# Editing a minibinder against a DUF4252 domain-containing protein

A tyrosine stood beside a histidine and a phenylalanine on the strands of the target, a DUF4252 domain-containing protein from Bacteroidota. This aromatic cluster formed part of the site for a 71-residue, three-helix minibinder. All structures and outcomes here came from a model and remain plausible but untested predictions.

Target: MRKITLLGIFIPILSFAQIDNKIEGLTLDMPCELEYTRNLGNQNNYACVVQDNNDRIKQYSVTVQNLFEDMNGLDQETLKAYKDQFLKTAKENATSNGEKTESIVLPNGQKALKIESYLTYSGHKFLNTSIVFLYKQKSFIVNLTTNDLEKSNNLTNRIKIK

Starting binder: MKIDMSDEEVESFLLSQHEILINGGSDELEEVLEILEELIDDAEDFSEPVTYLIYASIARVKQKKENRRSQ

The predicted pose of the binder on its target:
Amino acid sequence: MRKITLLGIFIPILSFAQIDNKIEGLTLDMPCELEYTRNLGNQNNYACVVQDNNDRIKQYSVTVQNLFEDMNGLDQETLKAYKDQFLKTAKENATSNGEKTESIVLPNGQKALKIESYLTYSGHKFLNTSIVFLYKQKSFIVNLTTNDLEKSNNLTNRIKIK
Amino acid sequence: MKIDMSDEEVESFLLSQHEILINGGSDELEEVLEILEELIDDAEDFSEPVTYLIYASIARVKQKKENRRSQ
Repeated sequence: MRKITLLGIFIPILSFAQIDNKIEGLTLDMPCELEYTRNLGNQNNYACVVQDNNDRIKQYSVTVQNLFEDMNGLDQETLKAYKDQFLKTAKENATSNGEKTESIVLPNGQKALKIESYLTYSGHKFLNTSIVFLYKQKSFIVNLTTNDLEKSNNLTNRIKIK
Repeated sequence: MKIDMSDEEVESFLLSQHEILINGGSDELEEVLEILEELIDDAEDFSEPVTYLIYASIARVKQKKENRRSQ
């Protein structure tokens, strides 16, 4: 009998499982389970770290902050204007900080801002990617920090808003 | 000064700074940088992933401070 061990070993051990993380009304398709961290005030943080072969590190995180309750009861036109101004302000801040920005639309039509920073410290190079948006009375920052600069990150595609 | 923090405590601190990294003013960024530089003095006490995350955060704060000063 020819060794079929190759086929049996390839499938069960090679875990590329993506995990649907349900975080404060958002579904995030991540390669690891986002774990809650303790914060003070009105901010919640969730994160997980993936490391391969010690040289490639990816930290996925979500920062959620509750907005003021004065947004409750706004009509759709006012709410849209408020969300547009929030993203405009975030874009102006990112630009003043020398970061690259891109206005994007998430799968359910939700507007968002993608912010990229190429970083160098002590000979180490990193890419930080943030996706910022308002959803269900909360601000979200979905973030990836990595030293894997040779691959395009797909952080936007991990956000599953219905 | 030596900060006595575990890997998990450092990671939690770095995450709590994300809002300041996007929206914070110069005073807040300077305070964050001081803490980060103290952490890196103890880099041998942390795992490699956490050390790299401290590096990335320092770079991010320094980049923001430089760009704001040149406005």

The binder's helix 1 lay across the target's strands. Its helix 3 ran from the target's Ile57, past Tyr121, His124 and Phe126, to Asn97 and Glu99. Each mutant was made from, and compared with, the best design so far.

## K64I

K64I in helix 3 gave a predicted gain and was kept. The binder's Lys64 had rested against the target's Asn97 and formed a salt bridge with Glu99. Isoleucine retained only the Asn97 contact, and the binder's Gln63 lost a backbone hydrogen bond to the target. The contacts did not explain the gain, but the salt bridge appeared dispensable.

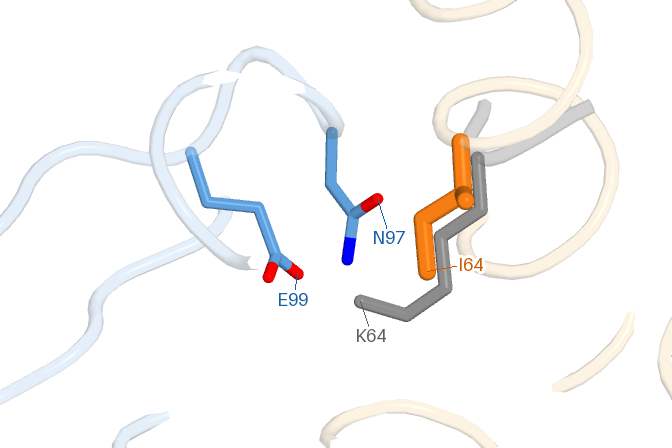
K64I near the target's Asn97 and Glu99, with the old side chain gray, the new one orange and target residues blue. Here and below, any dashes link polar atoms that lie close in one sampled model; the text goes by what most predictions agree on, which may be fewer bonds.

## R68K

The predicted effect of R68K, further along helix 3, was negative, so arginine stayed. Both residues hydrogen-bonded to the target's Asn97. Arginine's broader guanidinium group may have offered better geometry, though the contacts showed no difference.

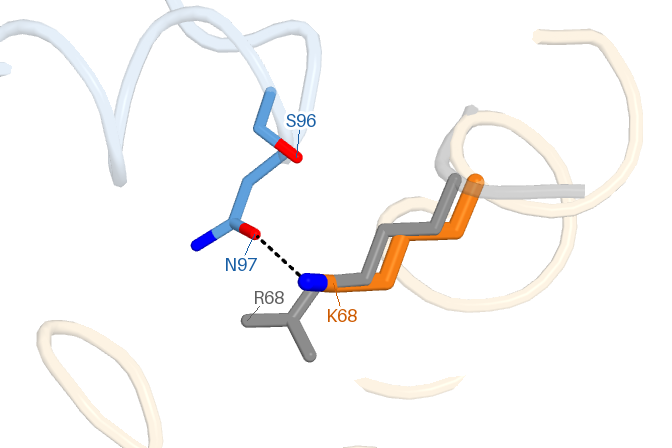
R68K beside the target's Ser96 and Asn97.

## A59G

A59G left predicted affinity about the same and was set aside. The alanine in helix 3 had nestled against the target's Leu119, which glycine only grazed. Its methyl group seemed to contribute little.

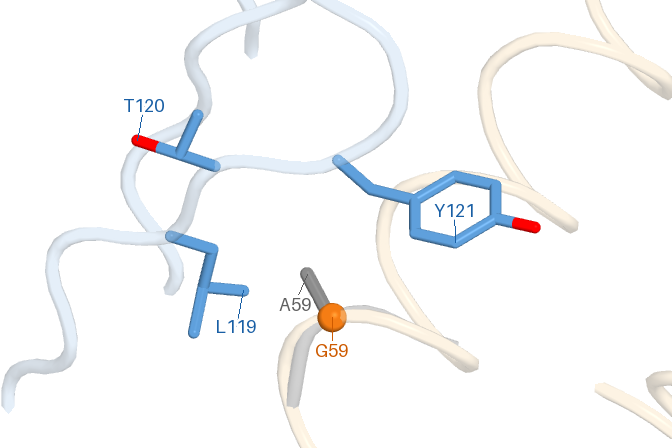
A59G facing the target's Leu119, Thr120 and Tyr121.

## Y55T

Y55T was expected to reduce affinity and was dropped. From helix 3, the binder's Tyr55 had touched the target's Tyr121, His124 and Phe126. Threonine no longer reached His124, and was probably too small to cover the cluster as a ring could.

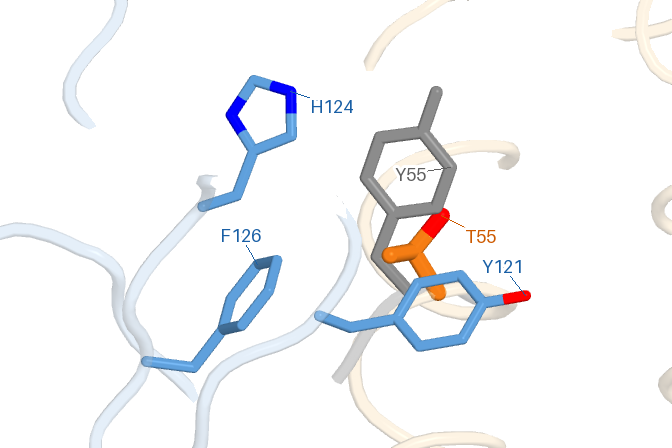
Y55T at the target's Tyr121, His124 and Phe126.

## E19F, L53A and Y55L

Together, E19F, L53A and Y55L brought a predicted loss and were discarded. In helix 1, Phe19 extended a contact with the target's Ile141 to neighbors including Gln43, Thr63 and Gln65. In helix 3, Ala53 largely gave up leucine's packing against the target's Ile57, Gln59 and Thr145, while Leu55 still reached the aromatic cluster. Lost bulk at binder position 53 or the missing ring at 55 could have been responsible.

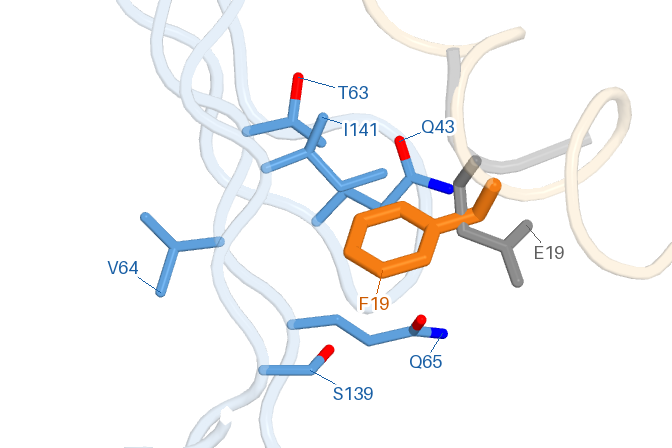
E19F among target residues including Gln43, Thr63, Gln65 and Ile141.

## I40Y, N67S and Q71D

Combining I40Y, N67S and Q71D produced a large predicted loss, and none was retained. In helix 2, Tyr40 leaned on the target's Tyr121, which isoleucine had only brushed. Ser67, late in helix 3, hydrogen-bonded to the backbone of the target's Ser96 and Gly98, but the terminal Asp71 lost glutamine's bond to Ser96. The new contacts evidently did not offset the cost, whose source remained unresolved.

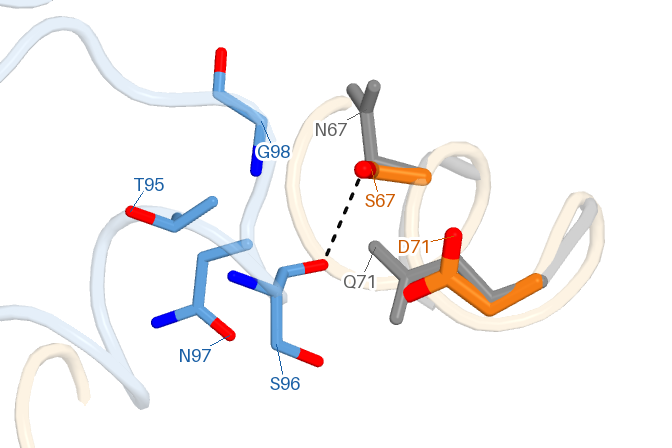
N67S and Q71D along the target's Thr95, Ser96, Asn97 and Gly98.

## Y55F

Y55F made no appreciable difference to predicted affinity, and tyrosine remained. Phenylalanine met the same Tyr121, His124 and Phe126 of the target. Alongside the threonine result, this suggested that the ring mattered and its hydroxyl did not.

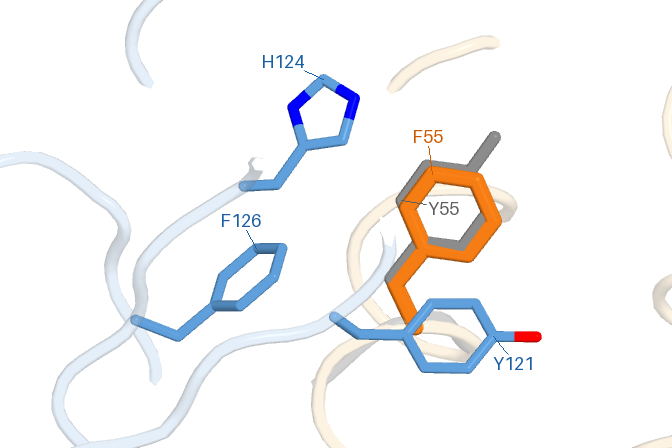
Y55F against the target's Tyr121, His124 and Phe126.

## L15M

The predicted effect of L15M in helix 1 was neutral, and it was not adopted. Leucine had touched the target's Asn45 and Ala47, whereas flexible methionine touched Ala47 and Gln59, apparently an even trade.

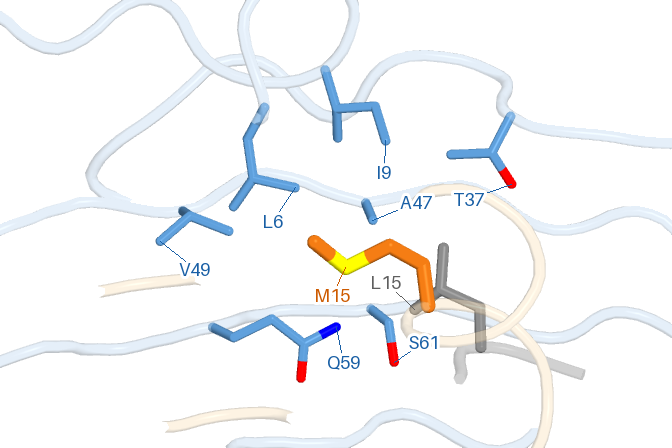
L15M near target residues including Thr37, Ala47, Val49 and Gln59.

## L15V

L15V was expected to enhance affinity, and this mutant became the best design so far. Valine kept the contact with the target's Asn45 and exchanged Ala47 for Ser61. A compact, branched side chain may have fitted these small strand residues better than leucine or methionine.

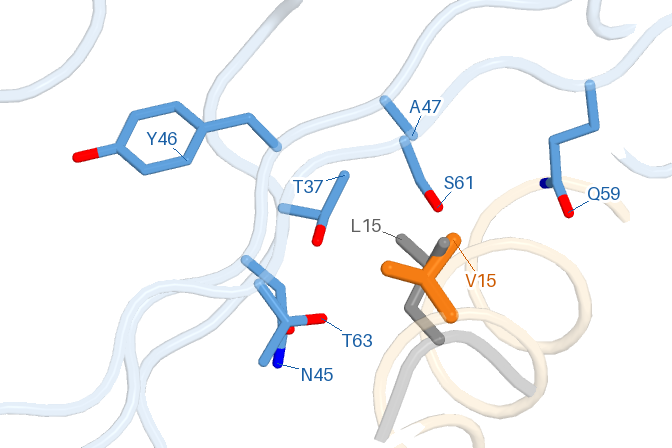
L15V over target residues including Asn45, Ala47 and Ser61.

## V15S, V50S and Y55V

The mutant carrying V15S, V50S and Y55V showed a predicted loss and went no further. Ser15 only skimmed the target's Asn45 and Ser61, and Val55, like threonine earlier, fell short of the target's His124. Binder position 50 had no lasting target contact in either form. Reduced packing at 15, 55 or both was a plausible cause.

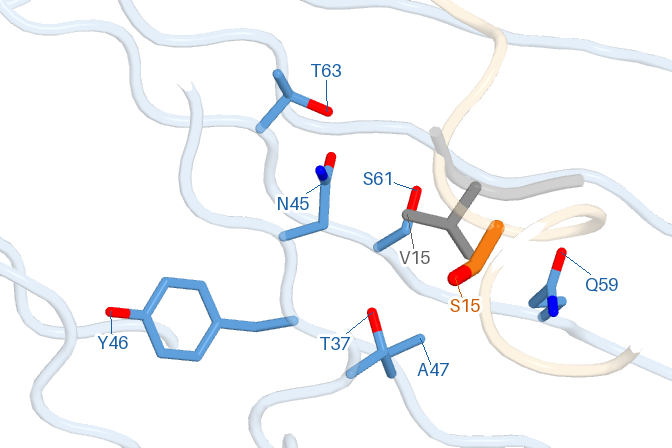
V15S above target residues including Thr37, Asn45, Ala47 and Ser61.

## S12A

With S12A in helix 1, predicted affinity held level, so serine stayed. Alanine settled against the target's Arg38, which serine had touched only lightly, but this small contact brought no evident benefit.

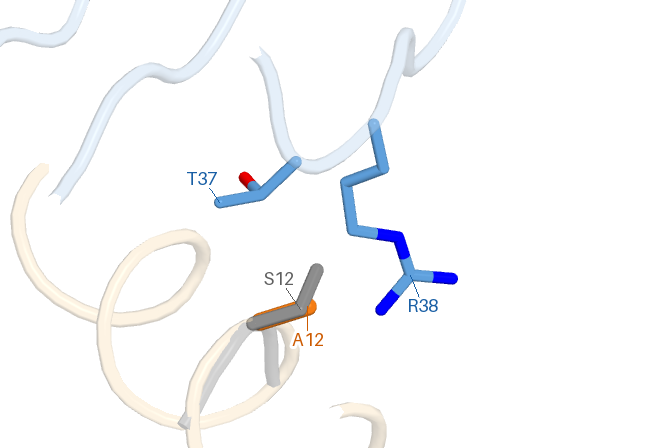
S12A next to the target's Thr37 and Arg38.

## I22T, D45I and R60S

I22T, D45I and R60S together caused a large predicted loss and were rejected. The mutant could not be placed reliably on the target, leaving only the old contacts to interpret. The binder's Ile22 had packed against the target's Ile115 and Ile141. Its Arg60 had formed a salt bridge with the target's Glu99 and lain along Leu119 and Asn128, while its Asp45 had no stable partner. Shrinking residue 22 or 60 could have removed an anchor.

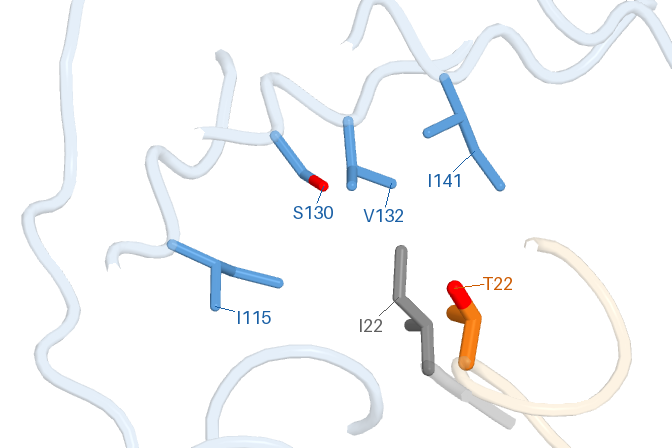
I22T, laid onto the earlier design's pose, near the target's Ile115, Ser130, Val132 and Ile141.

## E19I

E19I yielded neither a predicted gain nor a loss, and glutamate was retained. The side chain traded the target's Ile141 for Gln43, Thr63 and Gln65. These polar neighbors probably offered little reward for a hydrophobic residue.

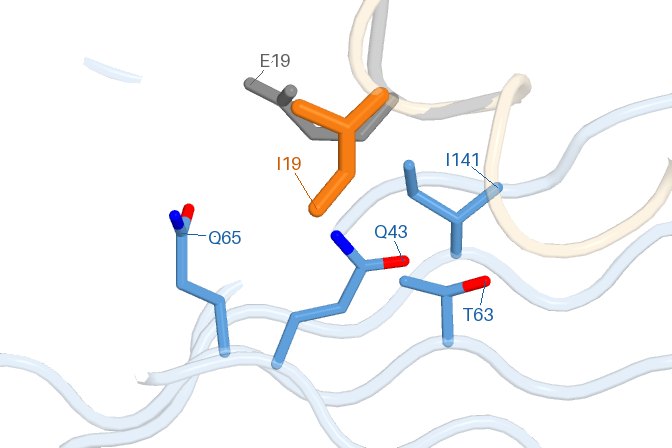
E19I near the target's Gln43, Thr63, Gln65 and Ile141.

## Y52E, A56L and Q71S

For Y52E, A56L and Q71S, the predicted effect was strongly negative, and the set was abandoned. In helix 3, Glu52 stayed against the target's His124 and Phe126 and hydrogen-bonded to the histidine, but lacked a ring. Leu56 reached beyond the target's Phe126 to Leu119 and Thr145, possibly crowding the interface. Ser71 lost the bond to the target's Ser96 backbone. Any of these could have contributed.

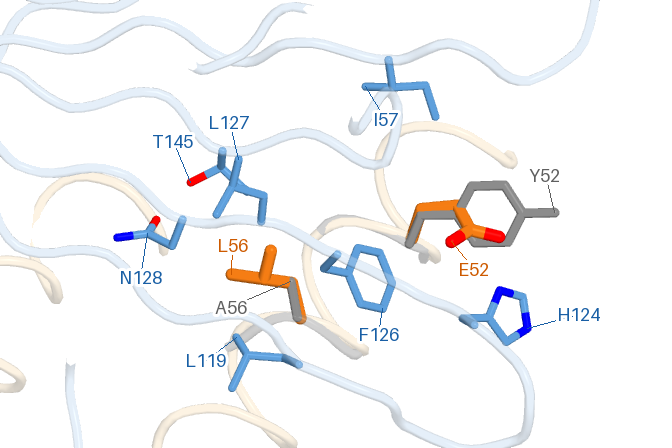
Y52E and A56L among target residues including Leu119, His124, Phe126 and Thr145.

## D45Q

D45Q in helix 2 had a negligible predicted effect and was left out. Neither side chain engaged the target consistently, which probably explained why the charge mattered so little.

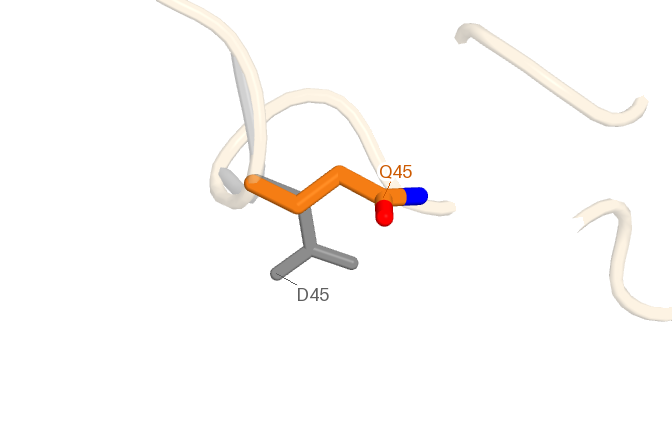
D45Q, with no target residue close enough to be drawn.

## E11L

Predicted affinity was essentially unchanged by E11L in helix 1, which was not kept. Glutamate had sat loosely by the target's Val49 and Gln59. Leucine made a firmer hydrophobic contact with Val49, apparently too little to matter alone.

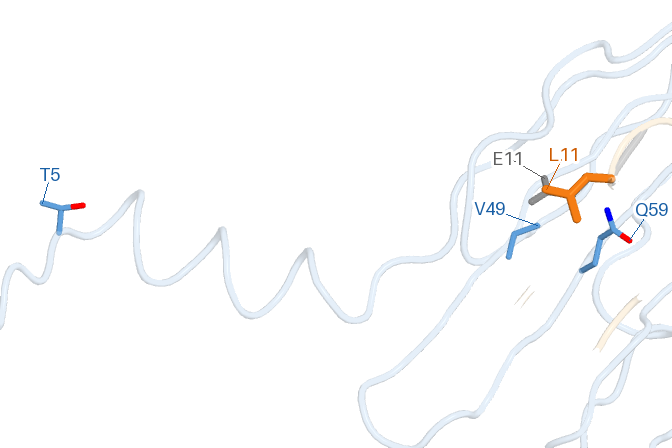
E11L near the target's Thr5, Val49 and Gln59.

## E11V, I22L and I40E

The combination of E11V, I22L and I40E gave a predicted gain, and all were carried forward. Val11 contacted the target's Val49, as leucine had. Leu22 preserved a backbone hydrogen bond to the target's Asn93 and packing against Ile115, while exchanging Ile141 for Ala94 and Val132, a hydrophobic patch between helix and strands. Glu40 lay against the target's Tyr121 and hydrogen-bonded to it, as a carboxylate can with a phenolic hydroxyl. The binder's Asn23 also gained a bond to the target's Asn93. No edit could be credited individually.

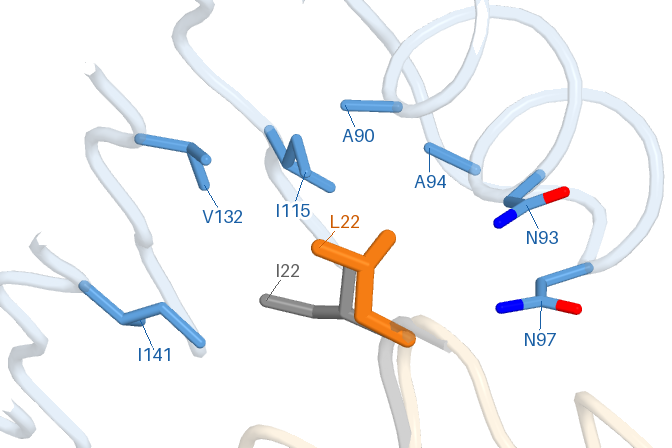
I22L among target residues including Asn93, Ala94, Ile115, Val132 and Ile141.

## L29V

L29V in helix 2 was predicted to be neutral and was passed over. Both residues lacked a persistent target contact, so the smaller side chain had little to alter at the interface.

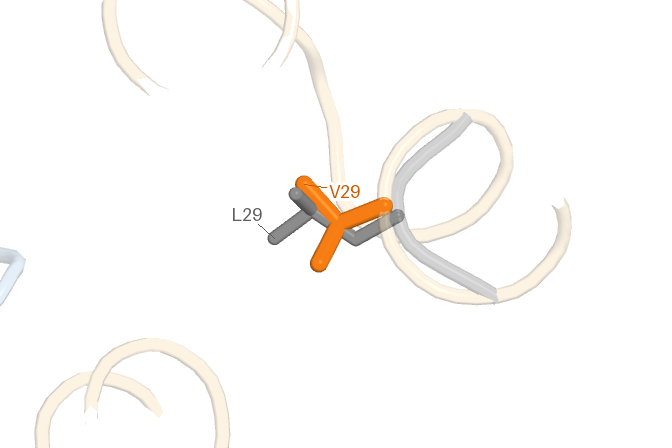
L29V, with no target residue near enough to show.

## N23D, F46L and N67R

N23D, F46L and N67R were jointly expected to reduce affinity sharply and were discarded. Asp23 still hydrogen-bonded to the target's Asn93, and Arg67 kept contact with the target's Asn97 and Gly98, adding a backbone bond. Binder loop position 46 remained without a target partner. Elsewhere, the binder's Val11, Glu19 and Leu22 lost interactions with the target's Val49, Ile141 and Asn93, respectively. Helix 1 may have shifted, but the responsible edit was unclear.

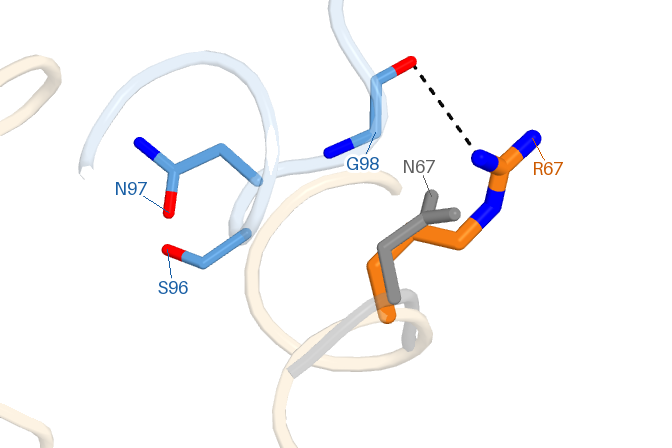
N67R beside the target's Ser96, Asn97 and Gly98.

## The resulting design

The best design overall carried E11V, L15V, I22L, I40E and K64I. It showed a large predicted gain over the start, with a confidently modelled interface.

Final binder: MKIDMSDEEVVSFLVSQHEILLNGGSDELEEVLEILEELEDDAEDFSEPVTYLIYASIARVKQIKENRRSQ

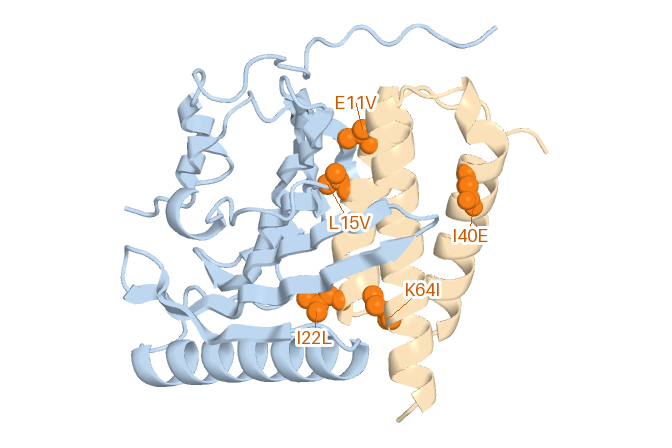
The final complex, with the target pale blue, the binder pale orange and side chains that differ from the start as orange spheres.

## What the target wanted

Single edits gave the clearest guidance. The predictions favored an aromatic ring at binder position 55 against the target's Tyr121, His124 and Phe126, and compact valine at 15 over the target's Asn45 and Ser61. Beside the target's Asn97, they preferred isoleucine at 64 and arginine at 68 to lysine at either position.

With less certainty, combined edits supported leucine at binder position 22 in the hydrophobic patch, valine at 11 against the target's Val49, and glutamate at 40 as a partner for the target's Tyr121. They also argued for keeping the binder's Tyr52, Leu53 and small Ala56 against the strands, Arg60 paired with the target's Glu99, and the amides Asn23, Asn67 and Gln71 along the target's Asn93 to Gly98.

The predictions discouraged replacing the binder's interface rings and nonpolar anchors with small or polar residues. They offered little for added hydrophobicity alone at binder positions 11, 12 or 19, or for edits at 29 and 45, away from the target. Several mutants with new hydrogen bonds still showed predicted losses, so an extra contact was not in itself a sign of a better design.